# A nanobody against a SnoaL-like protein

The target was a SnoaL-like domain-containing protein from Cyanophyceae.

Target: MDPSPLFVTPETKQETILDIAKRLIAAVEANNIEEYITYFAPDGAYKIANNPPIIGPQAIKDFALPIMGMFSKVSHDVHNMWQVDDNTVTVELDVTYFRKDGKVFKFPCLNIIRFQGNKVQEYQAFLDANPAFS

Starting nanobody, numbered sequentially: EVQLVESGGGVVQPGGSLRLSCVASRITYRPIMMAWYRQTPGNQRDWLATIFKGGLTSYADSVKGRFTVSRDNAKNTVYLQMNSLRPEDTALYYCRDTLRGYWGQGTLVTVSS

A model of the two together, with the target as the first chain:
């Protein structure tokens, strides 16, 4: 019988990187870019597919704002979320883009989120979202 | 290496129009996201409009309905058509390859009577 290893000490209410990853996804679902960028380290990298890395909260916002303007909704259906080591969370999901012209695009996606302390140092997204942008 | 060169700025009266151009130095250059920004002294650059490789566009609320971004791939040029200009549109205007981080040097637009 497996012991129950997931005791969290209630006195500290220490936030885990798994909790932070959940809040990252919630911020995206709420279309809250100002909250979303606060989770990144000042030199934190957002890496999507084959694109050049996007470094820092302001650059991430610059990338995201035009995209937010194209879609009425971007929905995330999380299938699995694993903390795979002390500093790494992996998220398996489907992302659905509801484009303002009424077209809908759904893609499988894998995110690897690497933390330094409680800040995201690297957020790497593996997906091919190109059809939603053509 | 790619250089971006803006042109078409100038002095215009309120209610007037200008068309800005952004020419890229390489004719085979096909960036995924080209954007227009503006900057007033002492402030950060504000995003205005983006055109994606496939032709889709997105606009900041402050310029929606007045500004139109477009692209002519044969001329390797991105345009910003600015209509119904207001004194608060006075700024230095930049084009940018958003993903690669390339910036032009800017073109000045002054809206005053």
């Amino acid at each position: 019988m497996d012991p129950s290893p997931l005791f969290v000490t209630p006195e500290t209410k220490q936030e885990t990187i798994l909790d932070i990853a959940k809040r990252l996804i919630a911020a995206v679902e709420a279309n809250n870019i100002e909250e979303y960028i606060t989770y990144f380290a000042p030199d934190g990298a957002y890496k999507i597919a084959n694109n050049p890395p996007i470094i820092g909260p302001q650059a991430i916002k610059d990338f995201a704002l035009p995209i937010m303007g194209m879609f009425s909704k971007v929905s995330h259906d999380v299938h699995n979320m694993w903390q795979v080591d002390d500093n790494t969370v992996t998220v398996e999901l489907d992302v659905t883009y509801f484009r303002k012209d009424g077209k809908v695009f759904k893609f499988p996606c894998l995110n690897i989120i690497r933390f330094q302390g409680n800040k995201v140092q690297e957020y790497q997204a593996f997906l091919d979202a190109n059809p939603a942008f053509s | 290496e790619v250089q971006l060169v803006e042109s078409g700025g100038g002095v215009v009266q309120p209610g007037g129009s200008l068309r800005l151009s952004c020419v890229a130095s390489r004719i085979t250059y096909r960036p995924i996201m080209m954007a227009w920004y503006r900057q007033t002294p002492g402030n950060q650059r504000d995003w205005l409009a983006t055109i994606f490789k496939g032709g889709l566009t997105s606009y900041a609320d402050s310029v929606k309905g007045r500004f139109t971004v477009s692209r002519d791939n044969a001329k390797n040029t991105v345009y910003l058509q600015m209509n119904s200009l207001r004194p608060e549109d006075t700024a230095l205007y930049y084009c940018r390859d958003t993903l690669r981080g390339y910036w032009g040097q800017g073109t000045l637009v002054t809206v005053s009577s």

Every structure and outcome here was computed, and none was measured.

## 1. Position 52

We began with arginine in place of Phe52, a CDR2 residue lying against the target's Pro66, Ile67, Met70 and Phe133. Predicted affinity fell sharply, and no reliable complex emerged. That greasy patch probably offered a buried charge no compensation.

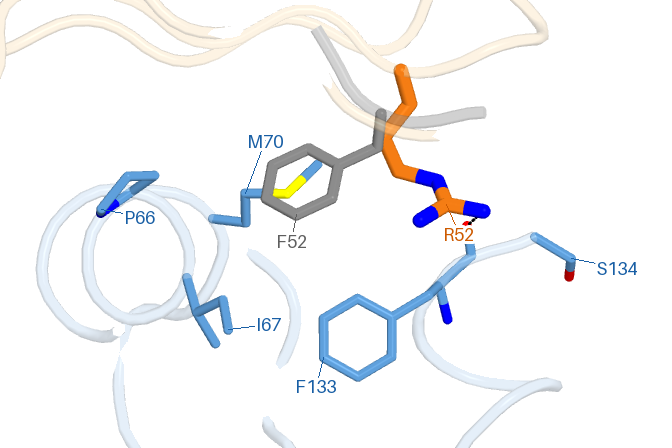
Arginine at 52 near Met70 and Phe133, with the old side chain gray, the new orange and target residues blue. Here and below, any dashes link polar atoms that lie close in one sampled model; the description keeps to bonds found in a majority of the models.

## 2. Positions 57 and 58

Next came phenylalanine in place of Thr57, which grazed the target's Met70, and valine in place of Ser58, which hydrogen-bonded to the target's Pro66 backbone. This mutant ranked far lower, its placement uncertain. Added bulk or the missing hydroxyl could have been responsible.

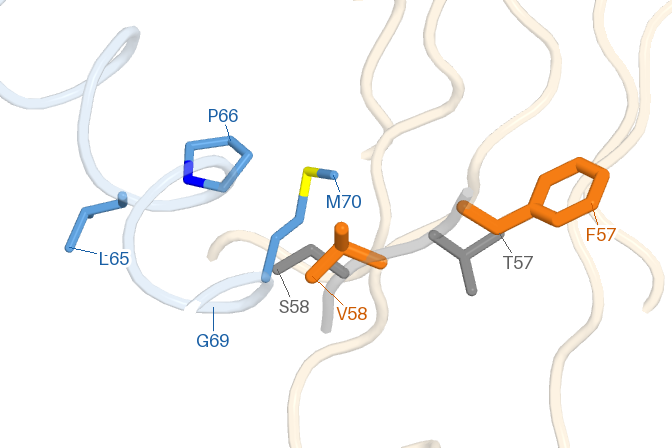
Phenylalanine at 57 and valine at 58, with the target's Pro66 and Met70.

## 3. Positions 50 and 57

Here isoleucine stood in place of both Thr50 and Thr57, CDR2 residues that met the target's Pro66 and, faintly, Met70, respectively. Predicted binding was greatly reduced. Without a dependable structure, crowding by either larger side chain remained a guess.

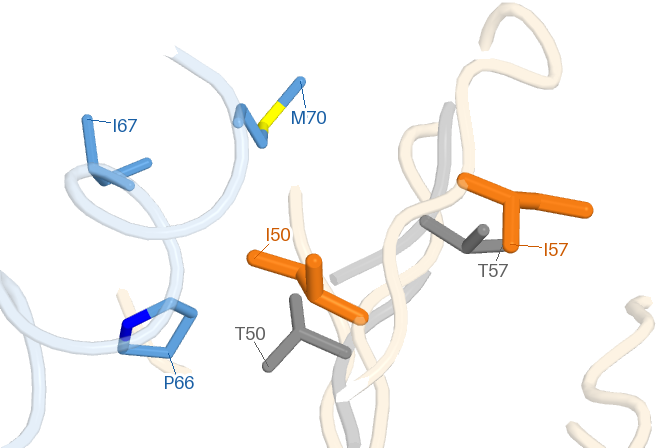
Isoleucines at 50 and 57, with the target's Pro66 and Met70.

## 4. Positions 29, 32 and 98

CDR1 received phenylalanine in place of Tyr29, which lacked steady contacts, and glutamate in place of Ile32, which brushed the target's Asn51. CDR3 received aspartate in place of Thr98, which touched the target's Asp62. Predicted affinity was much lower, with no convincing arrangement. Repulsion between the aspartates was one possibility.

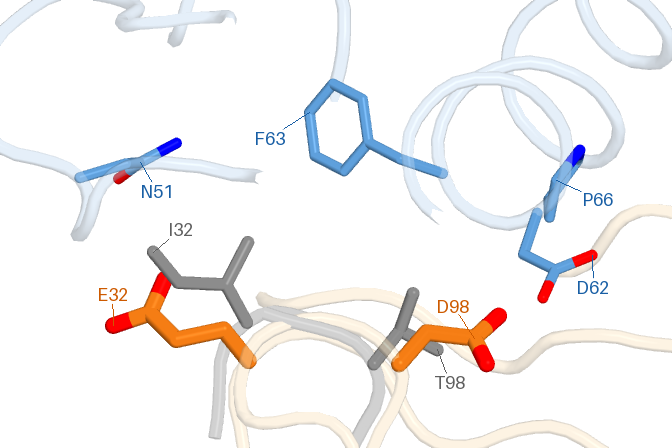
Glutamate at 32 and aspartate at 98, with the target's Asn51 and Asp62.

## 5. Positions 52, 56 and 98

This mutant had tyrosines in place of Phe52, on the greasy patch, and Thr98, beside the target's Asp62. It also had threonine in place of Leu56, which contacted the target's Met70, Arg99 and Phe133. It ranked far lower and found no settled position. Extra polarity in CDR2 or bulk in CDR3 may have interfered.

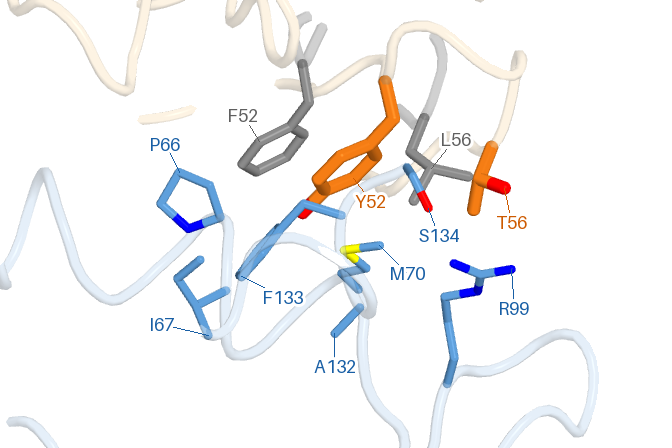
Tyrosine at 52 and threonine at 56, with the target's Met70, Arg99 and Phe133.

## 6. Position 58

Now consider glutamate in place of Ser58, the hydrogen-bond partner of the target's Pro66. Predicted affinity fell steeply, leaving no trustworthy complex. A longer, charged side chain probably fitted poorly so close to the helix.

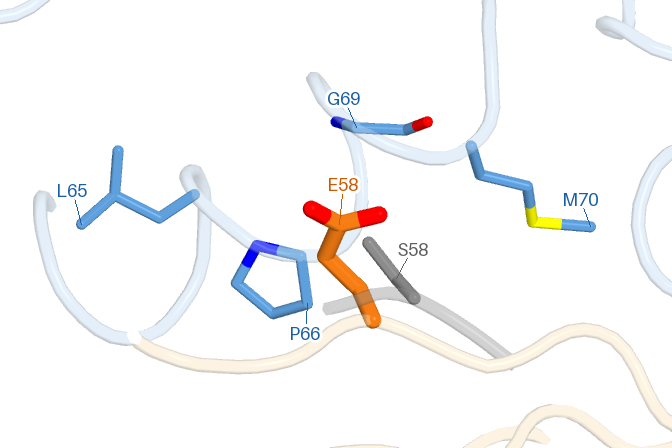
Glutamate at 58 near the target's Pro66 and Gly69.

## 7. Position 98

Another single swap put methionine in place of Thr98, against the target's Asp62. Predicted binding was strongly reduced, and the binder's location became unclear. Perhaps the site lacked room for a long side chain.

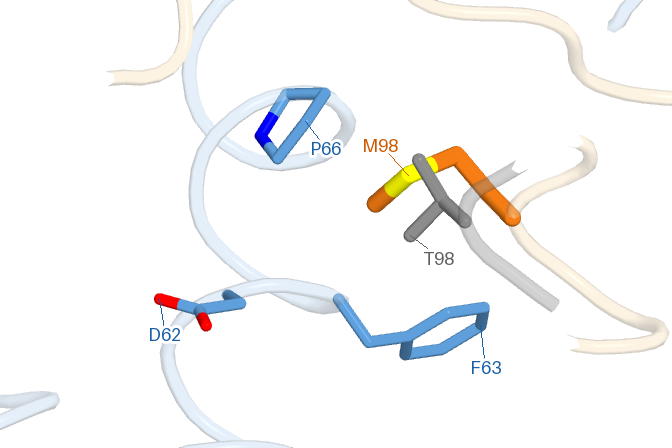
Methionine at 98 near the target's Asp62 and Phe63.

## 8. Position 52

We then saw isoleucine in place of Phe52, whose ring touched the target's Pro66, Ile67, Met70 and Phe133. Predicted affinity rose, making this the running best.

Ile52 kept Met70 and Phe133, and the binder shifted. Its Ile32 reached Phe133, and its Met33 traded the target's Phe63 for Ile67 and Phe133. Ser58 lost its hydrogen bond, and Leu56 left Phe133. The smaller hydrophobe apparently let CDR1 share the patch.

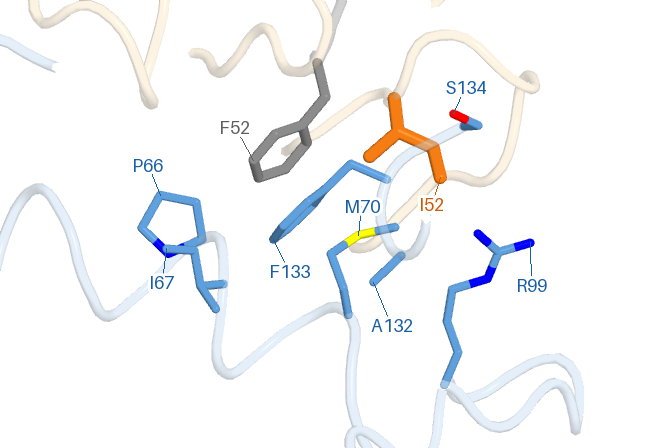
Isoleucine at 52 near the target's Met70 and Phe133.

## 9. Positions 52 and 56

On that background came valine in place of Ile52, against the target's Met70 and Phe133, and isoleucine in place of Leu56, now against its Met70, Arg99 and Asp101. The mutant ranked far lower, without a credible complex. Shorter reach at 52 or altered branching at 56 might have spoiled the fit.

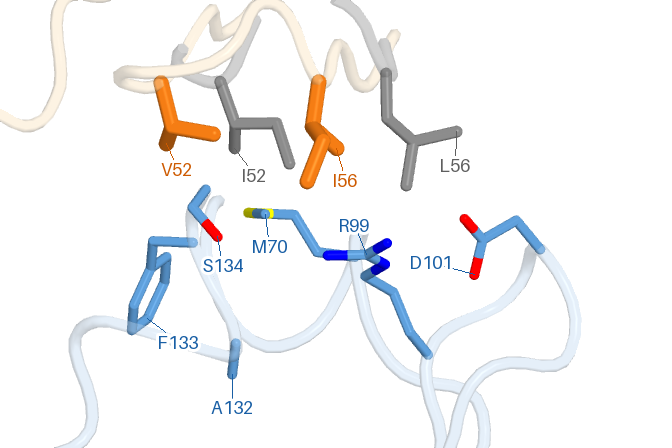
Valine at 52 and isoleucine at 56, with the target's Met70 and Arg99.

## 10. Positions 32, 52 and 98

Three swaps followed: glutamate in place of Ile32, which touched the target's Asn130 and Phe133; phenylalanine in place of Ile52, by its Met70 and Phe133; and aspartate in place of Thr98, now by its Phe63 and Pro66. Predicted affinity was far lower, and docking was uncertain. Restoring the ring presumably undid the earlier gain, while aspartate faced nonpolar neighbors.

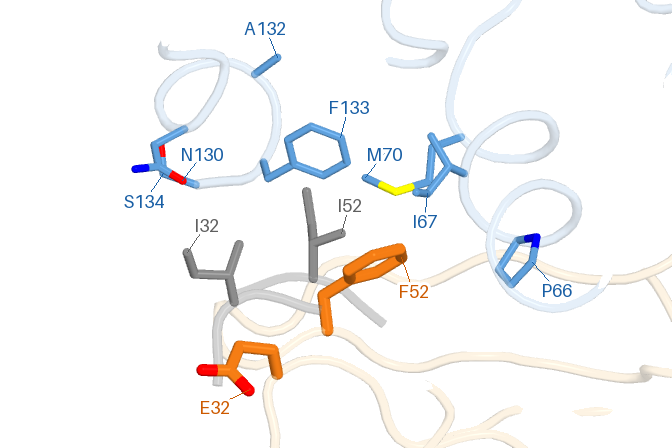
Glutamate at 32 and phenylalanine at 52, with the target's Asn130 and Phe133.

## 11. Positions 32 and 99

This time asparagine stood in place of Ile32, by the target's Asn130 and Phe133. Phenylalanine stood in place of CDR3's Leu99, which touched the target's Phe63 and hydrogen-bonded through its backbone to Asn51. Predicted binding was improved, and both swaps joined the running best.

Asn32 hydrogen-bonded to Asn130 and retained Phe133. Phe99 gave up the Asn51 bond but spanned the target's Phe63, Ile67 and Phe133, plausibly filling that hydrophobic surface better. The binder's Lys53 gained a backbone hydrogen bond with Phe133, and its Arg45 a salt bridge with the target's Asp62. Neither swap could be credited alone.

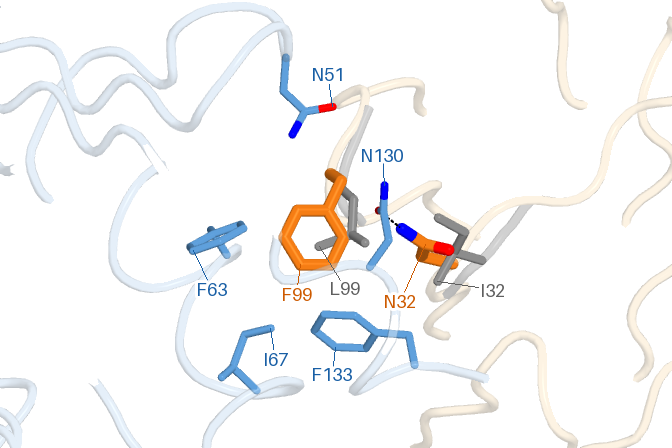
Asparagine at 32 and phenylalanine at 99, with the target's Phe63, Asn130 and Phe133.

## 12. Positions 52 and 96

Next was methionine in place of Ile52, against the target's Met70, Arg99 and Phe133, with tryptophan in place of CDR3's Arg96, which skimmed its Ala59, Asp62 and Phe63. Predicted affinity fell.

Met52 kept the same partners, and Trp96 made only glancing contacts. The binder's Asn32 and Lys53 lost their interactions with Phe133, and Met33 left Met70, suggesting a looser fit nearby.

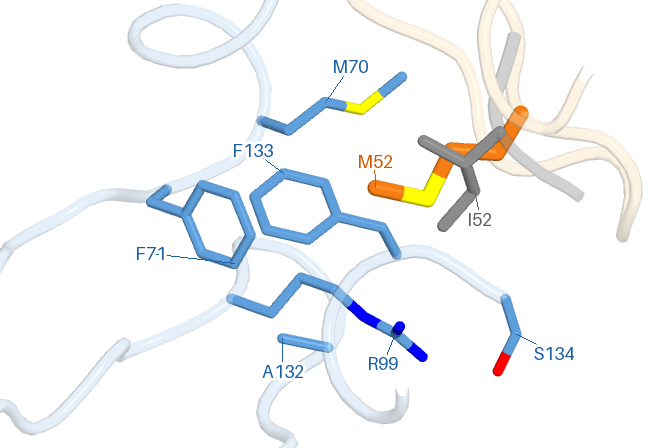
Methionine at 52 near the target's Met70, Arg99 and Phe133.

## 13. Positions 54 and 99

Tyrosines went in place of Gly54, whose backbone hydrogen-bonded to the target's Phe133, and Phe99, amid its Phe63, Ile67 and Phe133. Predicted binding was severely reduced, with no clear docking arrangement. The CDR2 turn may have needed glycine, or the hydroxyl at 99 may have been buried unpaired.

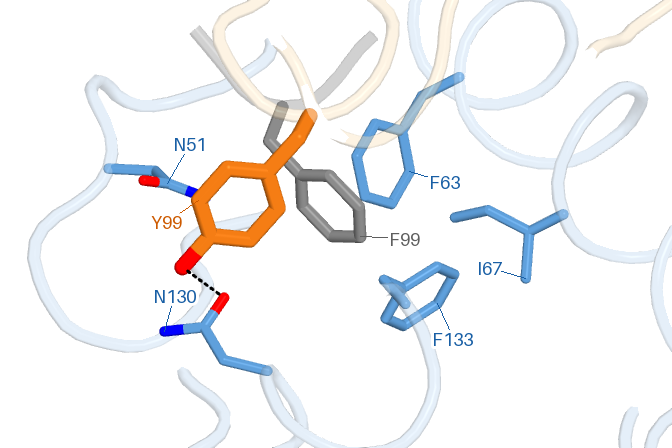
Tyrosine at 99 near the target's Phe63, Ile67 and Phe133.

## 14. Positions 32, 50 and 56

Here we had glutamate in place of Asn32, partner to the target's Asn130 and Phe133; alanine in place of Thr50, against its Pro66 and Met70; and methionine in place of Leu56, against its Met70, Arg99 and Asp101. This mutant ranked higher and became the running best.

Glu32 kept only Phe133, Ala50 touched its partners lightly, and Ser58 lost a hydrogen bond to the target's Gly69. Flexible Met56 added the target's Lys100, which may have helped, though contacts alone hardly explained the gain. Glutamate at 32, present in two lower-ranking mutants, was evidently tolerable here.

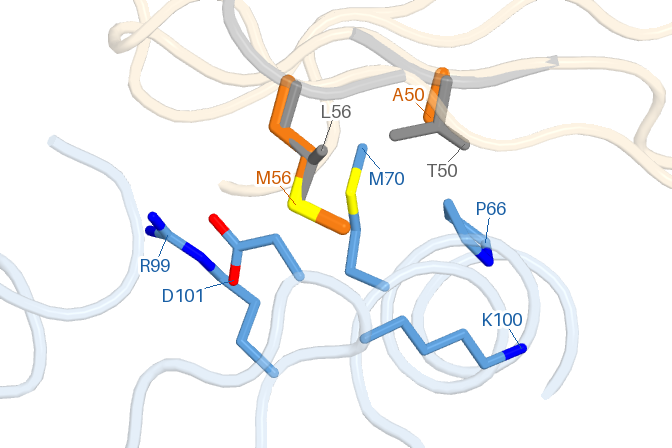
Alanine at 50 and methionine at 56, with the target's Pro66, Met70 and Lys100.

## 15. Position 98

This mutant carried proline in place of Thr98, which touched the target's Phe63. Predicted binding was essentially unchanged, so the running best stood. Pro98 kept Phe63 and, like the binder's Tyr37, gained the target's Pro66. Its compact ring seemingly fitted without adding an advantage.

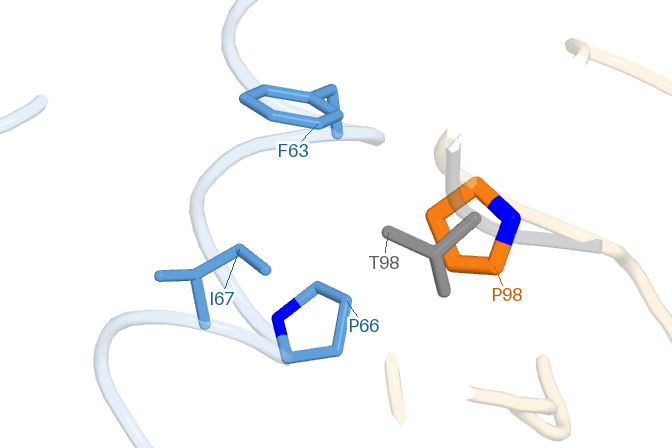
Proline at 98 near the target's Phe63 and Pro66.

## What the predictions favor

The best design was mutant 14, carrying Glu32, Ala50, Ile52, Met56 and Phe99. It ranked far higher than the start, with a confidently modelled interface.

Final sequence: EVQLVESGGGVVQPGGSLRLSCVASRITYRPEMMAWYRQTPGNQRDWLAAIIKGGMTSYADSVKGRFTVSRDNAKNTVYLQMNSLRPEDTALYYCRDTFRGYWGQGTLVTVSS

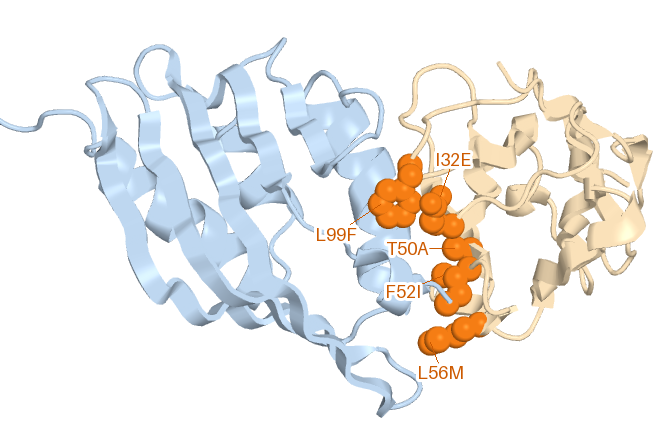
The final complex, with target pale blue, binder pale orange and side chains differing from the start as orange spheres.

The predictions favored hydrophobic coverage of the target's Phe63, Pro66, Ile67, Met70 and Phe133. The binder's Met33, Ile52 and Phe99 supplied its core, with isoleucine at 52 the only gain isolated by a single swap. Flexible Met56 reached the target's Arg99 to Asp101, while the Lys53 and Gly54 backbones bonded to Phe133. In the framework, Trp47 and Trp103 lay against the helix, and Tyr37 and Gln44 hydrogen-bonded to the target's Asp62 and Gln58.

The favored binder kept positions 50, 54, 58 and 98 compact, while 32 accepted polar side chains. The clearest swaps to avoid were arginine at 52, glutamate at 58 and methionine at 98. Larger hydrophobes at 57, aspartate at 98 and tyrosine at 52, 54, 98 or 99 were also suspect, though tested only in combination.